User: What surface of the target does this binder cover? The target is a carrier domain-containing protein from Streptomycetaceae, possibly a single domain of it, and the binder is an antibody Fv.

Target: MEEVLAQTAKELGIGVGEIAEDSVLKQLPGADSVRLLRVVAQIERVYDVEFEDEAIFDVGTPRQLTDLVLAQARAEA

Starting binder: VH: QVQLVQSGAEVKKPGASVKVSCKASGYNIKYYFLHWVRQAPGQGLEWMGYILHAFGDIKYNEKFKGKATMTSDTSASTAYMELSSLRSDDTAVYYCARNLSPKQGGMPYWGQGTTVTVSS VL: DIVMTQSPSTLSASVGDRVTITCKASQSVDDFLAWYQQKPGKAPKLLISDASTLQSGVPSRFSGSGSGTEFTLTISSLQPDDFATYFCQQDYGAVSTFGQGTKLEIK

Predicted structure:
Amino acid sequence: MEEVLAQTAKELGIGVGEIAEDSVLKQLPGADSVRLLRVVAQIERVYDVEFEDEAIFDVGTPRQLTDLVLAQARAEA
Amino acid sequence: QVQLVQSGAEVKKPGASVKVSCKASGYNIKYYFLHWVRQAPGQGLEWMGYILHAFGDIKYNEKFKGKATMTSDTSASTAYMELSSLRSDDTAVYYCARNLSPKQGGMPYWGQGTTVTVSS
Amino acid sequence: DIVMTQSPSTLSASVGDRVTITCKASQSVDDFLAWYQQKPGKAPKLLISDASTLQSGVPSRFSGSGSGTEFTLTISSLQPDDFATYFCQQDYGAVSTFGQGTKLEIK
């Protein structure tokens, strides 16, 4: 969770205190489709995972992205 | 195998409209950026905008706001760009192109181009 | 908009030459830069993504480097098939832009 929040804050140019695990990603300051998909790409690099295309677009919150990371890491282990 | 096939060449008079289609196969167009790029005769490439259906997101180059309208029909696997109020300086080849992955990258997949000629 | 300026606009060279094309951004684009090759009557072909990542099927004589505001495309030993026009493109934000192009001609 902490890494997901940190990468999101960095990409959007906001403070990590502006993001909660249940924040709606598309509603965050500085959010657009390009920026949000870069967060996903950075998370893939940090955790050395590769998400399915469809699964990426079902993610609406940092909690959901964290859950996707954990599920994908278990599948690839 | 990813493929983008565009509609055929168009000849239009000033003031008319044209709708260019880009039919995608080999992938689900819902999940990828689809870009439109124009190239006037003897000129460079101009980015016109993108559509990303999964997020309901359309972005236009400011130069083409009010000129171009981008839409997509995921059930037909087809994207469209309509150009309105055509002028002679809208004469160009218009390409559709897909990004490398849903997350980003350059554009490895291009349509063959659609030539739109606007003349009196 | 981020302006991408290529230099030179035209480059004359011989087979076997090492050539370098430069692309300069009006503000940092990090490494979100692509290079394309285009031949007359054809769609552009992606050569390099993310400033330096060579695309599948592209000969290893092509390489990209740079980050931030200045980028180079290098062809280490020019081949006849390489005479074309080259474009850079930034996709740093939602609005993308191309450089004006560099025409590589046979000397």

Model: It covers a mostly helical face, where hydrophobic Val34, Leu37, Val40 and Phe57 lie among polar residues such as Ser33, Arg38 and Glu44. All structures and binding effects here are computed rather than measured, and may be mistaken. Binder residues are marked heavy or light, and unmarked residues are the target's. Numbering is sequential along each chain, not by an antibody scheme. Each candidate is made from, and compared with, the best design so far, called the template.

User: Heavy Pro102, in CDR-H3, rests against Phe57. In which direction does changing proline 102 to valine push binding?

Model: Nowhere much, by prediction, so the template stays. The valine touches Asp53 instead, perhaps trading one modest contact for another.

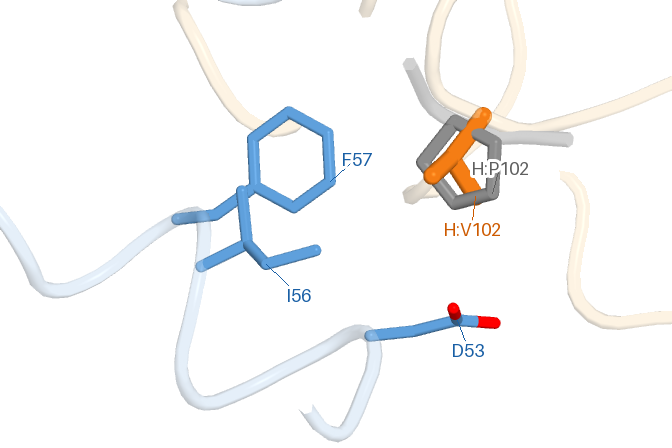
Heavy proline 102 to valine, with the old side chain gray, the new one orange, and target Asp53, Ile56 and Phe57 blue. Throughout, dashed lines are the polar contacts of just the one model drawn; the text goes by what most predictions agree on, which may be fewer bonds.

User: Heavy Asp57, in CDR-H2, hydrogen bonds to Ser33. With aspartate 57 to tyrosine, would the binder hold on more firmly?

Model: No, it is predicted to hold far less firmly. No reliable pose emerges, but a bulky ring plausibly cannot replace a short hydrogen-bonding side chain.

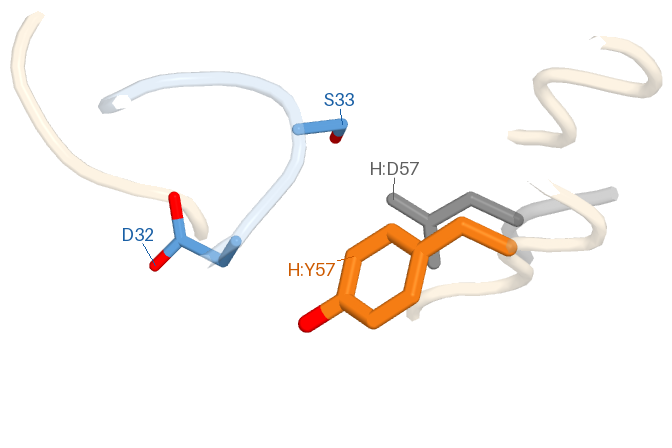
Heavy aspartate 57 to tyrosine, near target Asp32 and Ser33.

User: Heavy Phe55 contacts Ser33, Leu37 and Phe57 and has a backbone hydrogen bond to Lys26. Heavy Asp57 bonds to Ser33, and light Phe32, in CDR-L1, lies against Arg38. What happens with heavy phenylalanine 55 to aspartate, heavy aspartate 57 to asparagine and light phenylalanine 32 to tryptophan?

Model: Predicted binding deteriorates sharply. Both new heavy residues hydrogen bond to Ser33, the tryptophan still meets Arg38, and light Asp31 gains a salt bridge to Arg45. Losing the ring against Leu37 and Phe57 may outweigh all that, though the changes are not separated.

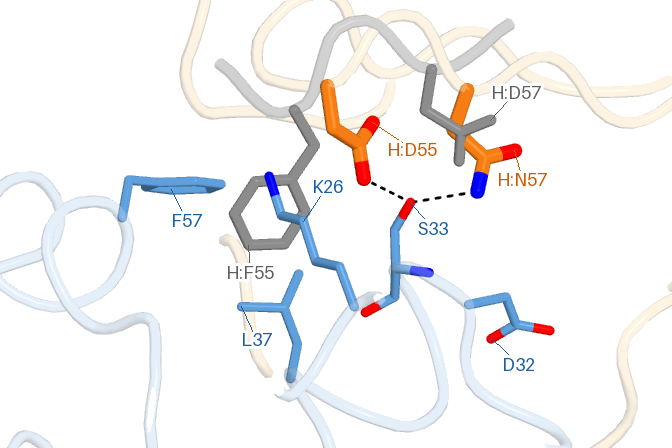
Heavy phenylalanine 55 to aspartate and aspartate 57 to asparagine, near target Ser33, Leu37 and Phe57.

User: In which direction does heavy phenylalanine 55 to tryptophan, at that same site over Leu37 and Phe57, push binding?

Model: Upward, in the prediction, and this candidate becomes the template. The tryptophan touches Lys26, Ser33, Leu37 and Phe57, reaches Leu36, and hydrogen bonds to the backbone of Phe57. Heavy Lys103 also picks up Leu37. The indole probably suits this patch by offering both a broader surface and an NH donor.

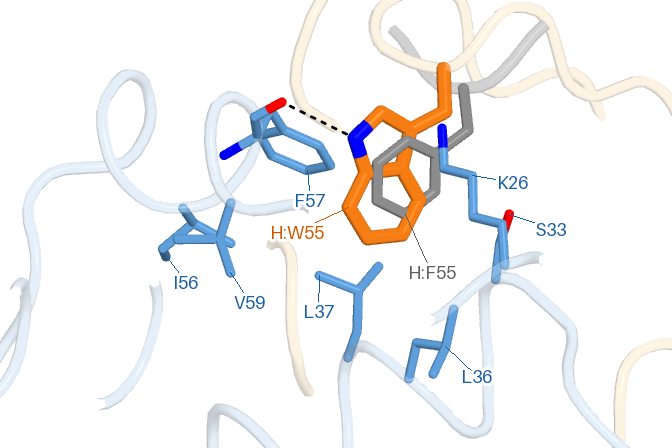
Heavy phenylalanine 55 to tryptophan, among target Lys26, Ser33, Leu36, Leu37 and Phe57.

User: Heavy Tyr50 now only grazes Ser33 and Val34. Heavy Lys103, in CDR-H3, stretches across Leu37, Val40 and Ala41 to a salt bridge with Glu44. Would tyrosine 50 to valine plus lysine 103 to methionine give a firmer hold?

Model: No, the computed hold is far weaker. The valine makes no lasting contact, while the methionine covers the lysine's patch and Ile56 without the salt bridge. Light Asp91 loses a salt bridge to Arg38 and light Ala94 lets go of Asp32, suggesting that the pair disturbs how the light chain sits.

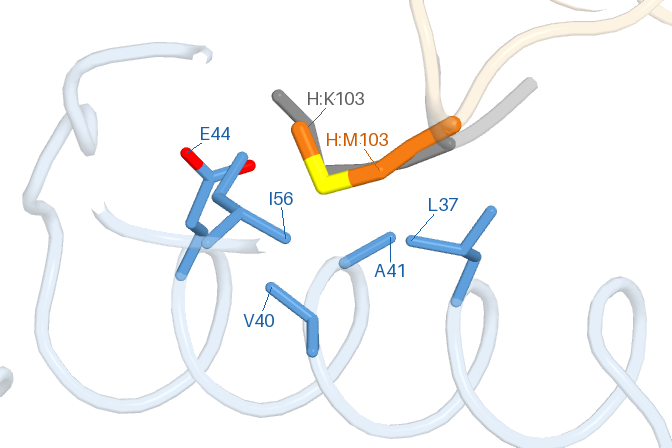
Heavy lysine 103 to methionine, beside target Leu37, Val40, Ala41 and Glu44.

User: Heavy Lys103 has that link to Glu44, whereas light Asp30 and Asp31, in CDR-L1, have no stable target contact. What happens with heavy lysine 103 to threonine, light aspartate 30 to tyrosine and light aspartate 31 to valine?

Model: Binding is predicted to improve, and all three changes enter the template. The threonine keeps Leu37, Val40 and Ala41 but gives up Glu44, and neither new light residue settles on the target. The salt bridge seems dispensable here, but the contacts do not explain the gain or show which change supplies it.

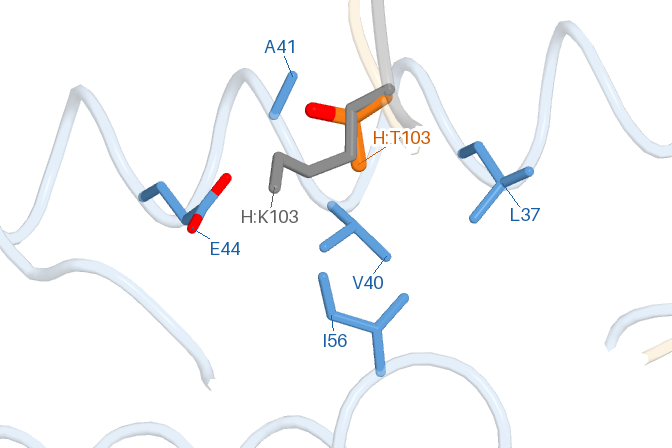
Heavy lysine 103 to threonine, beside target Leu37, Val40, Ala41 and Glu44.

User: Heavy Thr103 now occupies that patch, and light Gly93, in CDR-L3, brushes Val34 and Arg35. Which way do heavy threonine 103 to aspartate and light glycine 93 to asparagine push binding?

Model: Downward, as modelled. The aspartate loses Val40 and brings its negative charge close to Glu44, a likely source of repulsion. The asparagine hardly engages the target, though it may share the blame.

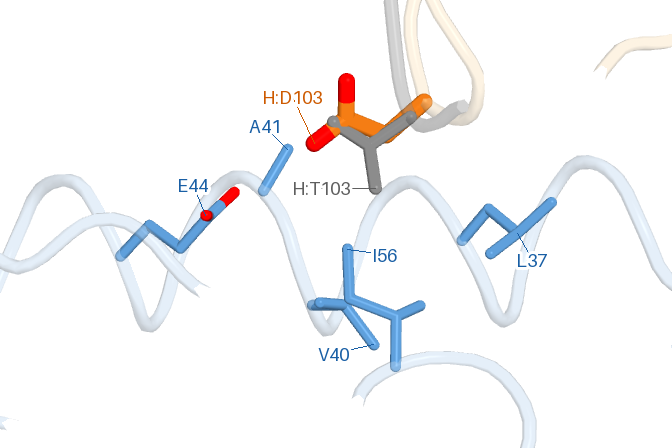
Heavy threonine 103 to aspartate, near target Leu37, Val40, Ala41 and Glu44.

User: Light Asp91 and Tyr92, in CDR-L3, both make backbone hydrogen bonds to Arg38, and the tyrosine leans on Arg35. With aspartate 91 to tyrosine and tyrosine 92 to threonine, would the binder hold more firmly?

Model: Yes, more firmly by prediction, and the template takes both changes. The two backbone bonds persist, while the packing against Arg35 goes. No new contact accounts for the improvement, though the pair might support the loop's shape better.

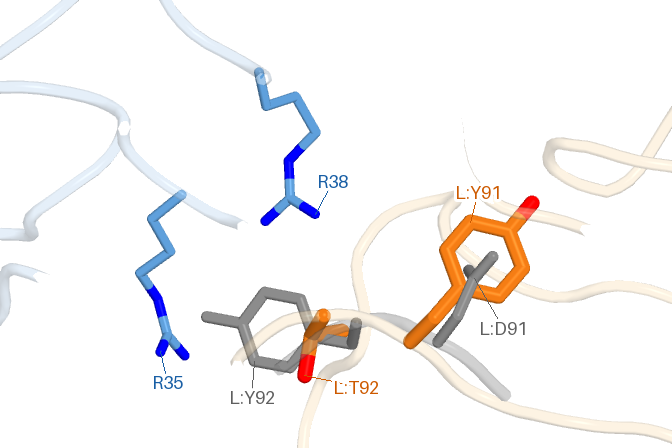
Light aspartate 91 to tyrosine and tyrosine 92 to threonine, with target Arg35 and Arg38.

User: Light Tyr30 skims Lys10, and light Thr92 has its backbone bond to Arg38. What happens when the binder carries tyrosine 30 to tryptophan and threonine 92 to valine?

Model: Predicted binding stays about level, so neither is kept. The tryptophan lies against Lys10 and Glu11, and the valine preserves the backbone bond. Extra contact at this charged edge may be worth little.

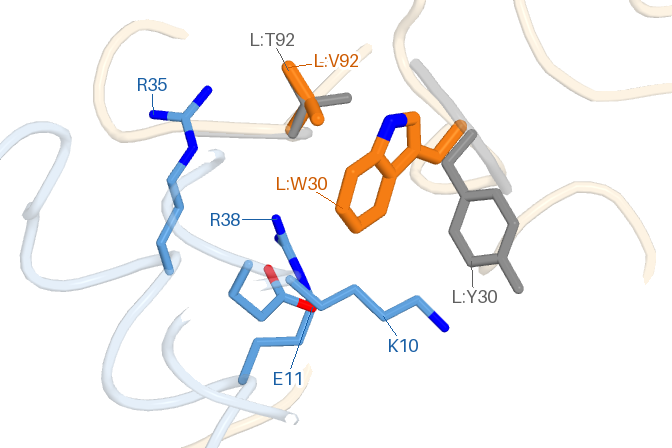
Light tyrosine 30 to tryptophan and threonine 92 to valine, with target Lys10, Glu11, Arg35 and Arg38.

User: Heavy Tyr31, in CDR-H1, contacts Asp53, Glu54 and Phe57, while light Thr92 still bonds to Arg38. In which direction do heavy tyrosine 31 to arginine and light threonine 92 to glutamate push binding?

Model: Downward, according to the prediction. The arginine keeps the same neighbours, and the glutamate retains the backbone bond and adds salt bridges to Arg35 and Arg38. These contacts leave the loss unexplained, although charged groups do not always repay the cost of shedding water.

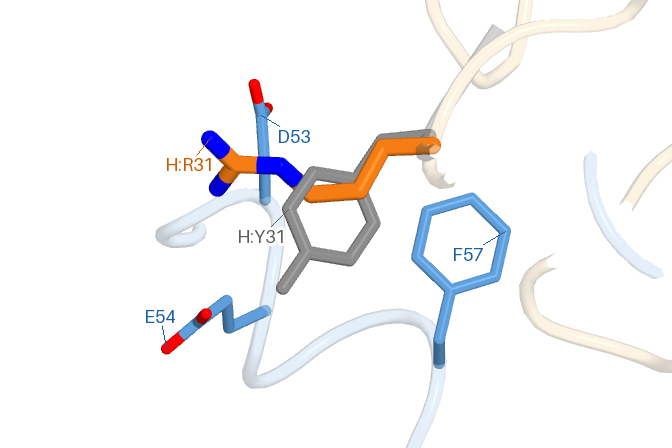
Heavy tyrosine 31 to arginine, beside target Asp53, Glu54 and Phe57.

User: Heavy Thr103 touches Leu37, Val40 and Ala41, and light Phe32 rests on Arg38. Would heavy threonine 103 to isoleucine with light phenylalanine 32 to asparagine tighten the hold?

Model: No, it is expected to loosen. The isoleucine misses Val40, and the asparagine replaces ring packing on Arg38 with a hydrogen bond. Either loss of packing could be responsible.

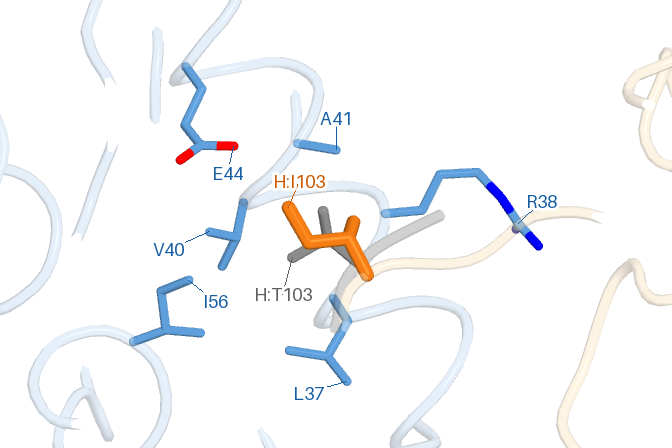
Heavy threonine 103 to isoleucine, near target Leu37, Arg38, Val40 and Ala41.

User: In CDR-H2, heavy Tyr50 grazes Ser33 and Val34, and heavy Leu52 meets Phe57. What happens with tyrosine 50 to arginine and leucine 52 to tyrosine?

Model: Computed binding deteriorates greatly, and the pose is too uncertain to give contacts. A charge near Val34 or crowding at Phe57 are possible causes.

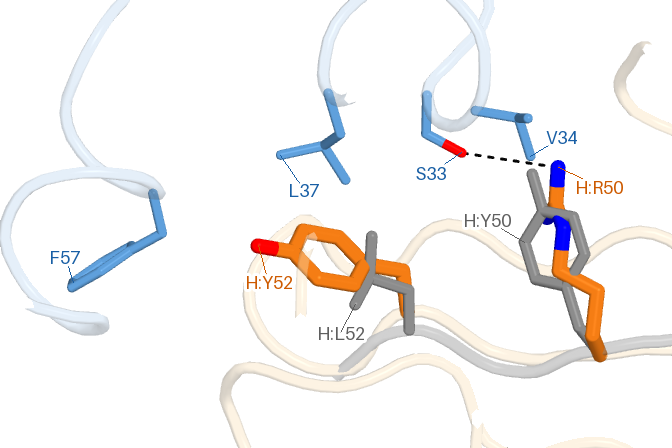
Heavy tyrosine 50 to arginine and leucine 52 to tyrosine, with target Ser33, Val34, Leu37 and Phe57.

User: Light Tyr91 holds Arg38 through a backbone hydrogen bond. Which way does tyrosine 91 to proline push binding?

Model: Steeply downward, by prediction. The proline only brushes Val34 and Arg38, and the backbone bonds from both light 91 and light 92 disappear. Proline restricts backbone geometry, so it probably bends the loop out of the shape that receives Arg38.

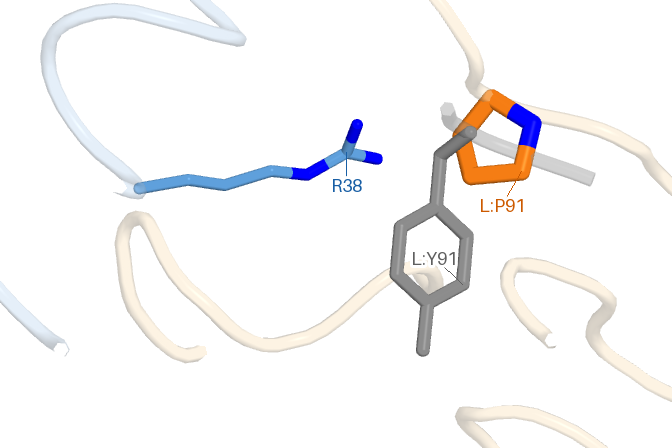
Light tyrosine 91 to proline, beside target Arg38.

User: Light Gly93 makes glancing contact with Asp32, Val34 and Arg35. With glycine 93 to serine, would the binder hold more firmly?

Model: No, the modelled hold is about as firm as before, and the glycine stays. Serine makes the same faint contacts, suggesting room for a small side chain but little for it to do.

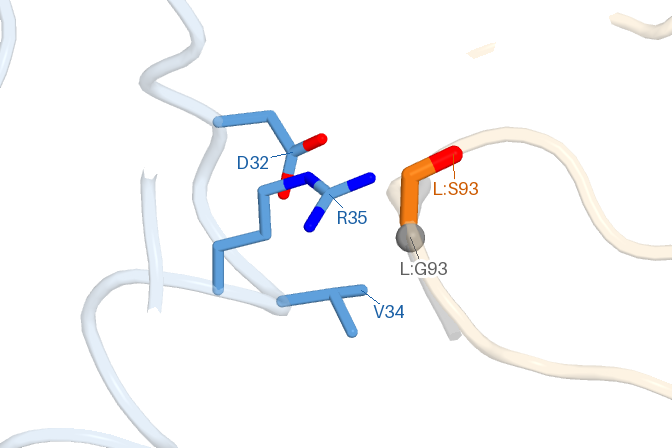
Light glycine 93 to serine, near target Asp32, Val34 and Arg35.

User: Heavy Pro102 rests on Phe57, and light Gly93 has only those faint contacts. What happens with heavy proline 102 to aspartate and light glycine 93 to leucine?

Model: Binding is predicted to deteriorate. The aspartate still touches Phe57 but approaches Asp53, which probably repels it. The leucine reaches Arg35, and its own effect cannot be separated out.

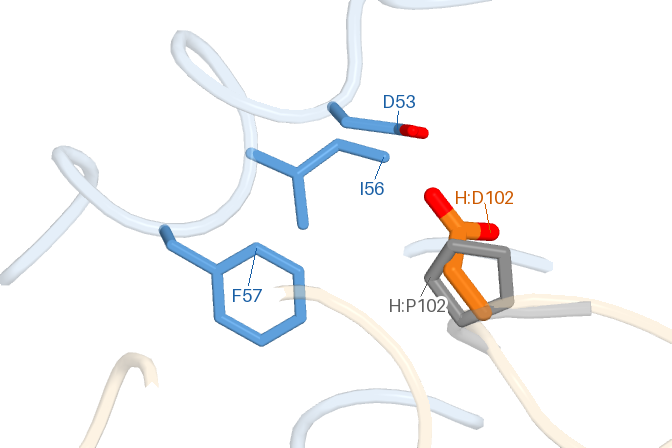
Heavy proline 102 to aspartate, near target Asp53, Ile56 and Phe57.

User: Heavy Ala54, in CDR-H2, also touches Phe57. In which direction does heavy alanine 54 to leucine, paired with that same light glycine 93 to leucine, push binding?

Model: Far downward, as computed. Heavy Leu54 keeps Phe57, light Leu93 meets Arg35, and heavy Thr103 gains Ile56, so the contacts offer no clear cause. One or both sites may accommodate bulk poorly.

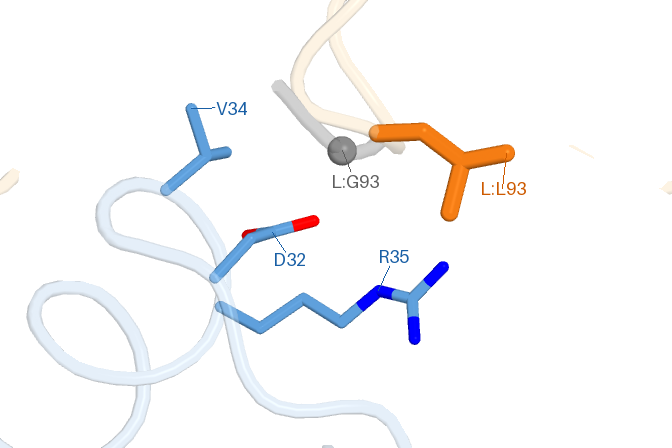
Light glycine 93 to leucine, near target Asp32, Val34 and Arg35.

User: Light Phe32 lies against Arg38. Would phenylalanine 32 to tyrosine give a firmer hold?

Model: No, the predicted hold is about the same, and the template is unchanged. The ring still meets Arg38, and the hydroxyl apparently adds little.

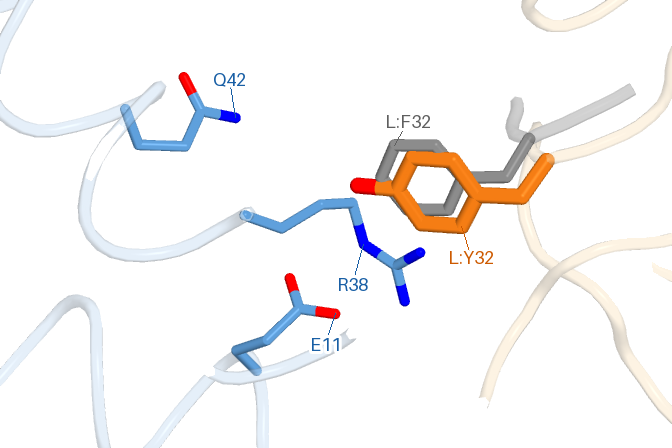
Light phenylalanine 32 to tyrosine, with target Glu11, Arg38 and Gln42.

User: Which design comes out best overall?

Model: It carries heavy Trp55 and Thr103 with light Tyr30, Val31, Tyr91 and Thr92. It is predicted to bind far better than the starting design, with a confidently modelled interface.

Its sequence: VH: QVQLVQSGAEVKKPGASVKVSCKASGYNIKYYFLHWVRQAPGQGLEWMGYILHAWGDIKYNEKFKGKATMTSDTSASTAYMELSSLRSDDTAVYYCARNLSPTQGGMPYWGQGTTVTVSS VL: DIVMTQSPSTLSASVGDRVTITCKASQSVYVFLAWYQQKPGKAPKLLISDASTLQSGVPSRFSGSGSGTEFTLTISSLQPDDFATYFCQQYTGAVSTFGQGTKLEIK

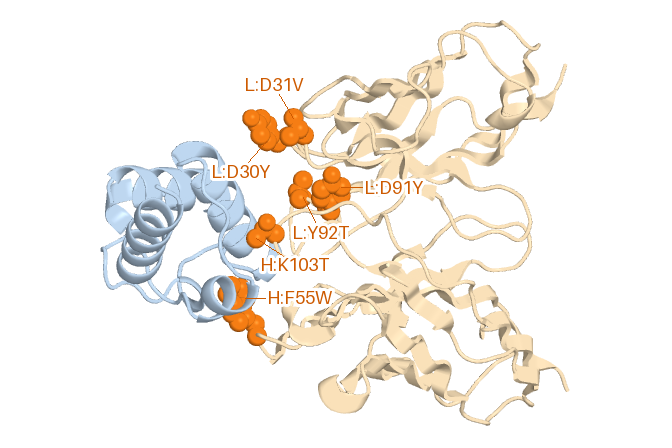
The whole final complex, with the target pale blue, the binder pale orange and the side chains that differ from the start as orange spheres.

User: What does this target want from a binder?

Model: The predictions favor hydrophobic cover over Leu37 and Phe57. The clearest case is tryptophan at heavy 55, the only change that improves predicted binding on its own. Heavy Tyr31, Leu52, Ala54 and Pro102 surround Phe57, heavy Phe33 covers Val34 and Leu37, and the short, polar heavy Asp57 bonds to Ser33. Compact, neutral threonine appears to suit heavy 103, although it arrives with other changes.

On the light chain, they favor an aromatic ring at 32 against Arg38, and a loop whose backbone at 91 and 92 bonds to that arginine, as it does with tyrosine and threonine. Light Ala94 holds Asp32, and glycine or serine serves at light 93.

They argue most directly against tyrosine at heavy 57 and proline at light 91. Combined changes also caution against losing the ring at heavy 55, placing acids near Glu44 or Asp53, replacing heavy Tyr50, and adding bulk at heavy 52, heavy 54 or light 93. Added salt bridges are no guarantee of better predicted binding.